Client: My target is a bacterial protein containing a LAGLIDADG homing endonuclease domain, and the sequence may cover just one domain. The binder is a nanobody.

Target: MTLGSFVRKRKYLFWSTKNYDGLSKEAVVEGILNYGDMNDVRELISLLGIQVVAKIFHEQTNRPRINYRPEVKNYFQLYFQKYA

Starting binder: QVQLQESGGGLVQAGGSLRLSCAASGRTISTYTMGWYRQAPGKEREFVATILPFGLKDYADSVKGRFTISRDNAKNTVYLQMNSLKPEDTAVYYCAALDELGDLFLLRGPSGWDYWGQGTQVTVSS

Where do they meet?

Consultant: At a mostly helical site. The binder's CDR2 loop lies against target M38 and Y75, while CDR3 reaches target R42, Y79, K82 and Y83. Numbering is sequential along each chain, with no antibody scheme. All the structures and binding effects here come from computation, not measurement.

Client: Binder K57 grazes target D37 and M38, and binder R108 sits near the like-charged target R42. Does K57H/R108W make a better or a worse binder?

Consultant: A far worse one, by prediction. No reliable bound arrangement emerges, so contacts cannot show which substitution is responsible. The start remains our working design, the one we build on until another ranks higher.

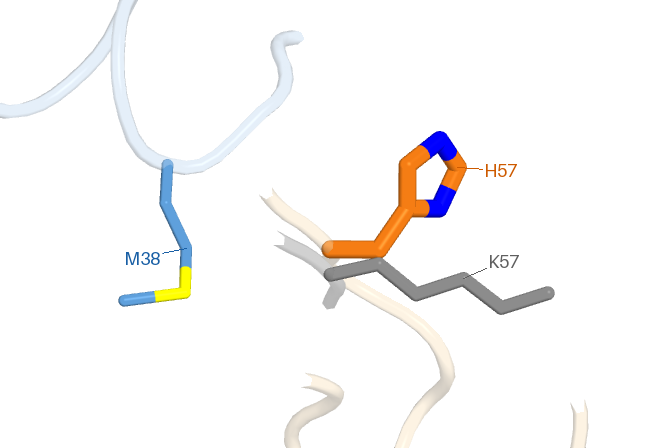
K57H beside target M38, with the old side chain gray, the new one orange and target residues blue. Each close-up shows one of several predicted models, with close polar atoms joined by dashes; the discussion ignores those that don't recur across predictions.

Client: Binder L101 rests on target Y75 and L78, and its backbone hydrogen-bonds to K82 and Y83. Briefly, how does L101I change binding?

Consultant: It boosts predicted binding. Isoleucine keeps those contacts and adds target Y79, so branching nearer the backbone probably fits this aromatic patch better. L101I enters the working design.

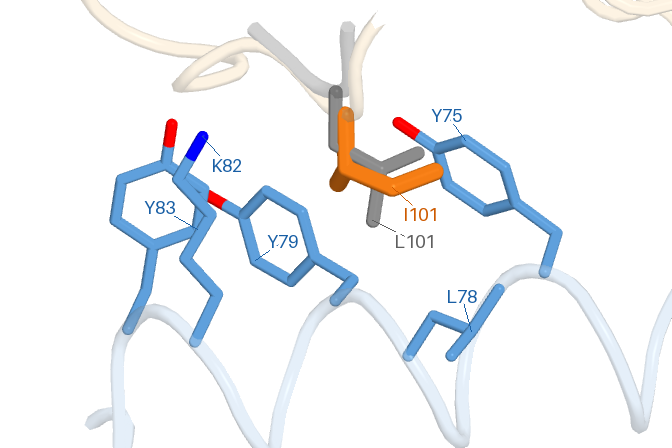
L101I among target Y75, L78, Y79, K82 and Y83.

Client: Binder F105 lies against target R42 and I45. Would F105T hurt how the binder sticks?

Consultant: Yes, it's predicted to hurt badly. Threonine loses target I45 and only brushes R42. It seems too small to cover the nonpolar surface offered by the isoleucine and the arginine's carbon chain.

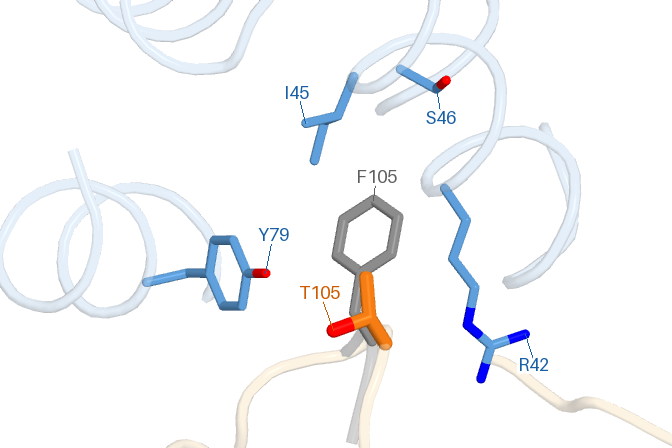
F105T with target R42, I45, S46 and Y79.

Client: Binder L56 touches target D37 and M38. Is binding lost with L56Y?

Consultant: Yes, modelled binding declines. Tyrosine hydrogen-bonds to the target backbone from L33 to G36, but target M38 loses its backbone hydrogen bond with binder K57 and its packing with binder L104. Accommodating the ring may cost more than the new bonds return.

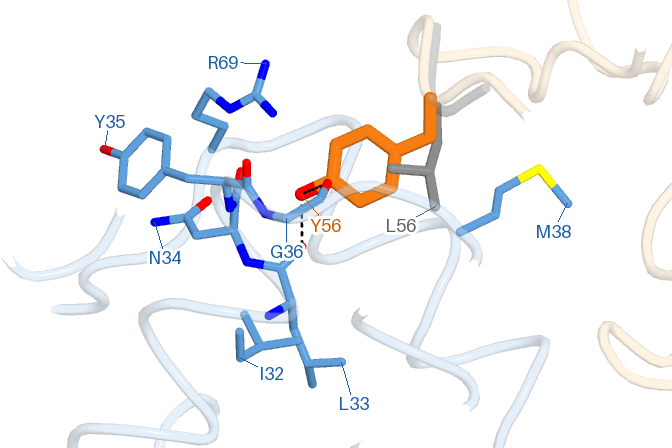
L56Y near target L33, N34, Y35, G36 and M38.

Client: Besides that K57 backbone bond, binder D58 touches target M38 and forms a salt bridge with R42. Is K57Y/D58Y better or worse?

Consultant: Worse, as computed. Binder Y57 makes no lasting contact, while Y58 leans on target D37 and M38. The backbone bond and salt bridge go, and binder T50 and L52 leave target M38. New packing by binder F47 and F54 apparently fails to compensate.

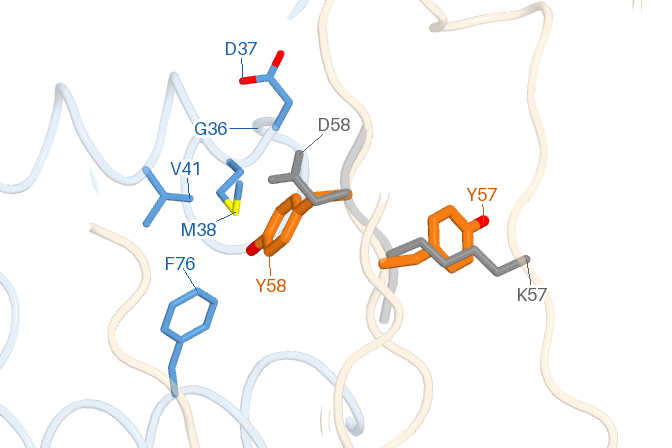
K57Y/D58Y with target G36, D37, M38, V41 and F76, the old binder overlaid on the new pose.

Client: Binder P53 has no steady contact, and I101 sits against target Y75, L78 and Y79. What does P53F/I101L do to binding?

Consultant: It erodes predicted binding. Binder F53 reaches target Y75, but the leucine gives up target Y79. Undoing the favorable isoleucine could account for the decline, leaving the effect of P53F itself uncertain.

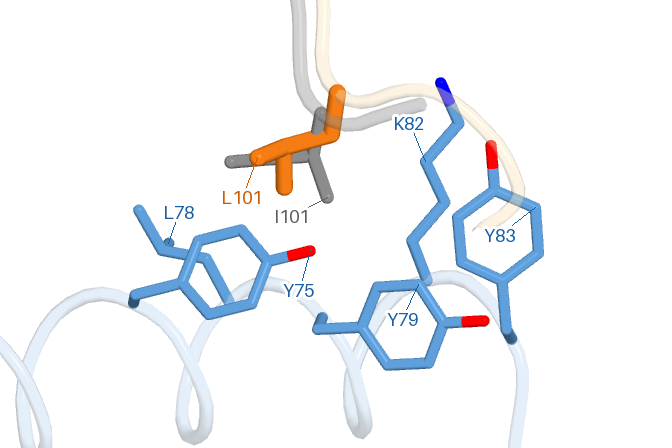
I101L with target Y75, L78, Y79, K82 and Y83.

Client: Binder L104 nestles against target M38 and Y79, its backbone hydrogen-bonded to R42 and Y79. Would L104F hurt?

Consultant: No, the prediction shows no real effect. Phenylalanine keeps those contacts and adds target V41, R42, Y75 and F76 to its packing. There appears to be room for a ring, but more contact need not mean more benefit. The working design keeps leucine.

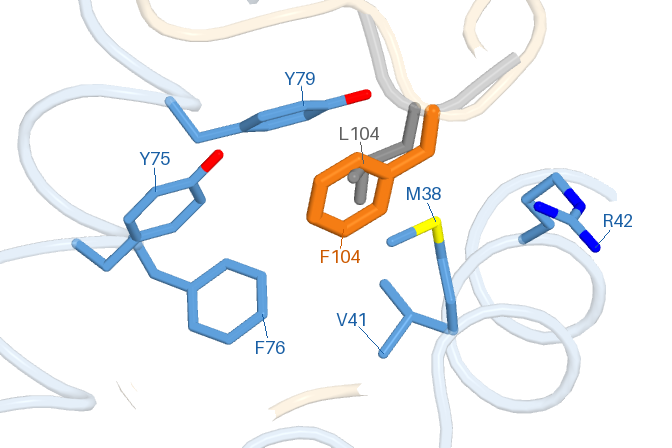
L104F among target M38, V41, R42, Y75, F76 and Y79.

Client: Binder F54 covers target E71, V72, Y75 and F76, and binder D103 meets target Y83 through packing and a backbone hydrogen bond. Is binding lost with F54P/D103P?

Consultant: Yes, predicted binding falls sharply, and no dependable complex forms. Proline restricts the backbone and removes its amide hydrogen, which could disturb either loop. This pair cannot tell us which.

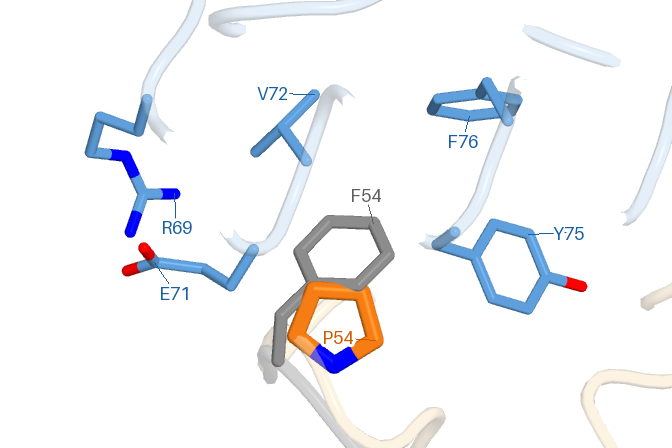
F54P overlaid on the earlier pose, with target R69, E71, V72, Y75 and F76.

Client: Binder G102 skims target Y75, Y79 and Y83, and binder L104 contacts target M38 and Y79. Could you assess G102F/L104T?

Consultant: It is predicted to be a much worse binder, with no convincing placement on the target. A ring replacing glycine may crowd the loop, and threonine brings a hydroxyl to a hydrophobic spot. Either could be responsible.

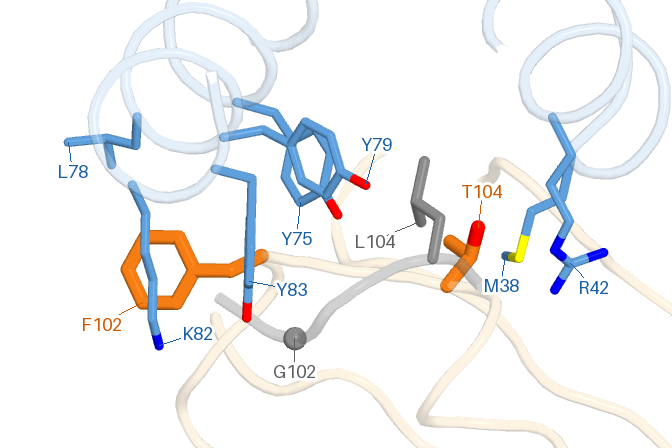
G102F/L104T overlaid on the earlier pose, near target M38, R42, Y75, Y79 and Y83.

Client: Binder Y32 in CDR1 and G112 in CDR3 make no steady target contact. How does Y32F/G112S change binding?

Consultant: It boosts computed binding, and both substitutions join the working design. Neither new residue holds on to the target, so contacts don't explain the gain. An effect on loop shape is possible, but neither can take the credit alone.

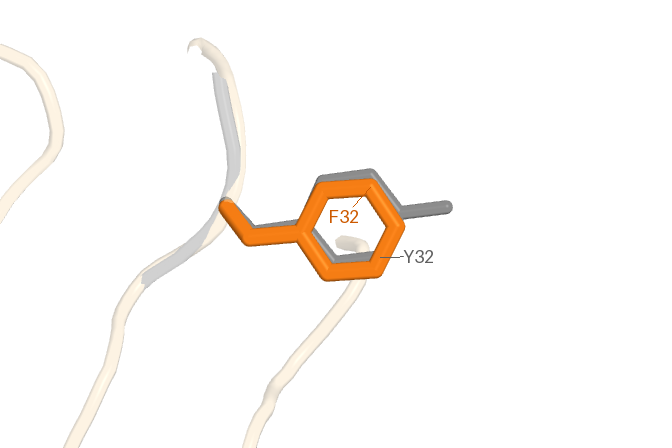
Y32F, with no target residue close enough to draw.

Client: Back at binder L104, against target M38 and Y79, would L104N hurt?

Consultant: Yes, it's expected to hurt severely. The binder no longer settles into a trustworthy pose. Asparagine is near leucine in size but polar, which suggests that this position depends on hydrophobic character.

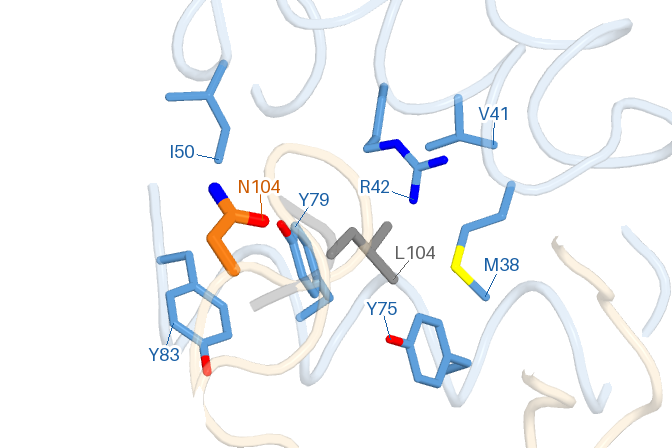
L104N overlaid on the earlier pose, near target M38, V41, R42, Y75 and Y79.

Client: Binder D58 touches target M38 and pairs with R42, while binder L107 just brushes target M38. Is binding lost with D58E/L107W?

Consultant: Yes, modelled binding drops steeply, leaving no reliable interface to inspect. Glutamate keeps the charge, so its extra length, the tryptophan's bulk or both may be the trouble.

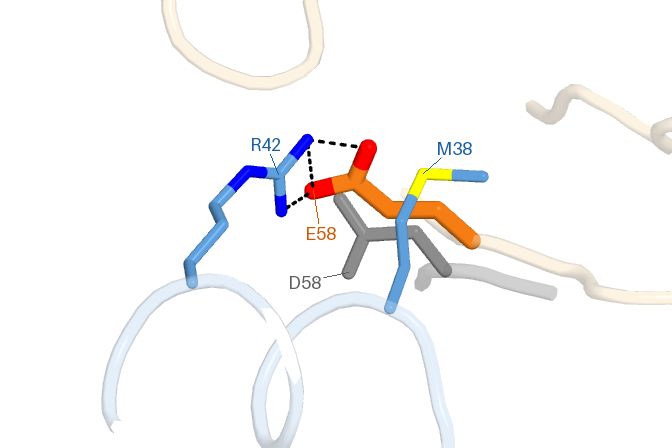
D58E beside target M38 and R42.

Client: Binder L104 sits on target M38 and Y79, and binder F105 on target R42 and I45. Does L104V/F105Y give a better or a worse binder?

Consultant: A far worse one, the predictions say. Yet valine retains leucine's contacts, and tyrosine keeps the ring's packing while hydrogen-bonding to target S46 and the R42 backbone. The contacts don't explain this. Valine may fill the space poorly, or burying the hydroxyl may be costly.

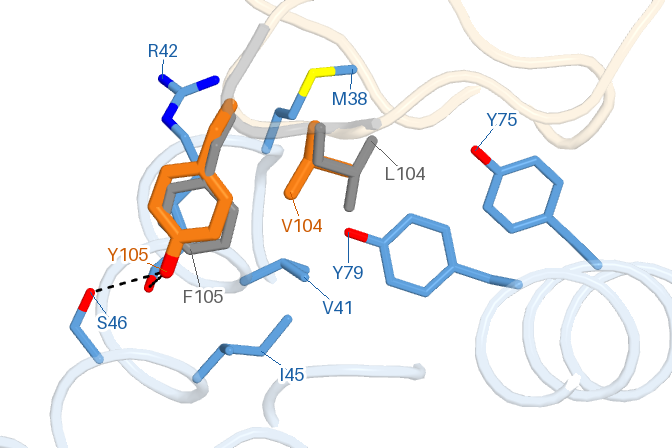
L104V/F105Y with target M38, R42, I45, S46 and Y79.

Client: Binder F54 still covers target E71, V72, Y75 and F76. What does F54P do alone?

Consultant: It improves predicted binding and enters the working design. Proline keeps target E71, V72 and Y75. Binder P53 now reaches target Y75 and binder L56 gains target G36 and F76, though binder L56 and L104 leave target M38. Proline may favor a better-fitting loop shape. That casts suspicion on D103P in the earlier pair, although that design lacks Y32F/G112S.

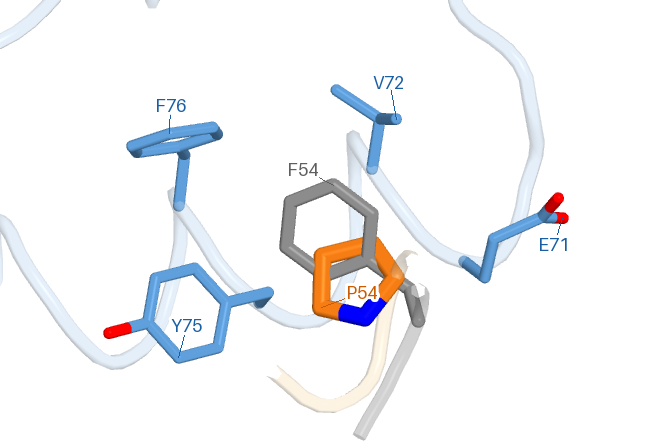
F54P with target E71, V72, Y75 and F76.

Client: Binder L56 now touches target G36, D37 and F76, and binder R108 remains near target R42. Would L56M/R108G hurt?

Consultant: Yes, it's predicted to hurt. Methionine adds target L33 and V41, and glycine removes the like-charge pairing, so the contacts offer no clear cause. Both substitutions add flexibility, which might make the bound shape harder to hold.

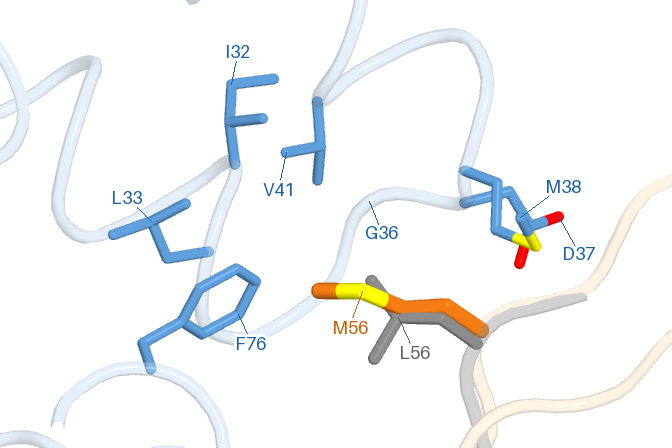
L56M among target L33, G36, D37, V41 and F76.

Client: Binder P54 meets target E71, V72 and Y75, and binder L104 now rests on target V41 and Y79. Is binding lost with P54Y/L104Q?

Consultant: Yes, computed binding declines greatly. Tyrosine reaches target F76, which binder L56 loses. Glutamine touches target M38 and hydrogen-bonds to Y75, but loses both packing and the backbone bond with Y79. Polarity at binder position 104 is a plausible cause, as with asparagine, though removing the proline may also contribute.

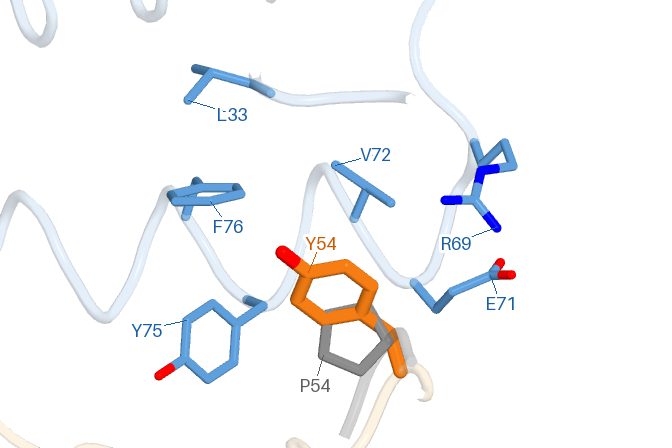
P54Y near target E71, V72, Y75 and F76.

Client: Binder T50 and D58 both touch target M38, and the aspartate pairs with target R42. Is T50S/D58E a better or a worse binder?

Consultant: Worse, as modelled. The salt bridge survives, but neither new residue packs against target M38, and binder P54 and L56 shift their contacts. Keeping the charge seems insufficient when the surrounding fit changes.

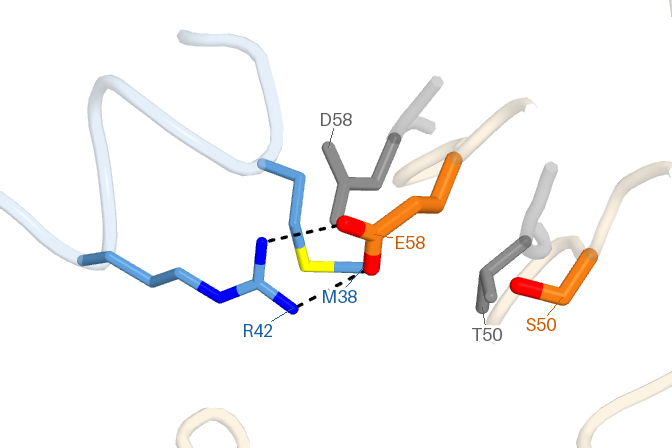
T50S/D58E beside target M38 and R42.

Client: Which design ranks highest overall?

Consultant: The one carrying Y32F/F54P/L101I/G112S. It is predicted to bind far better than the start, with a confidently modelled interface.

Final binder: QVQLQESGGGLVQAGGSLRLSCAASGRTISTFTMGWYRQAPGKEREFVATILPPGLKDYADSVKGRFTISRDNAKNTVYLQMNSLKPEDTAVYYCAALDEIGDLFLLRGPSSWDYWGQGTQVTVSS

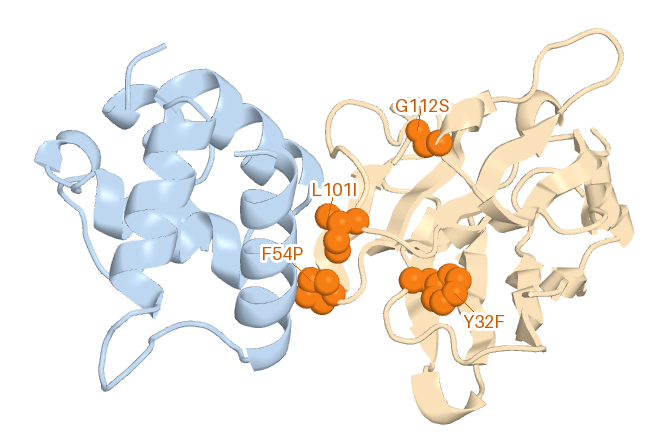
The whole final complex, with the target pale blue, the binder pale orange and side chains that differ from the start as orange spheres.

Client: So what does this target want from a binder?

Consultant: The predictions favor well-fitted hydrophobic side chains in CDR3: isoleucine at 101 against target Y75, L78 and Y79, leucine or phenylalanine at 104 against target Y79, and phenylalanine at 105 over target R42 and I45. That loop's backbone hydrogen-bonds to target R42, Y79, K82 and Y83, and binder E100 pairs with target K82.

In CDR2 they favor proline at 54 and leucine at 56, with binder T50, K57 and D58 retained around target M38 and the salt bridge to target R42 intact. Y32F/G112S helps as a pair, without direct contact.

They argue against a polar residue at binder position 104, a small one at 105 and tyrosine at 56. Proline at 103, bulk at 102 or 107 and replacements at 58 or 108 are suspect, though seen only in pairs. Above all, they discourage trading established packing for extra hydrogen bonds.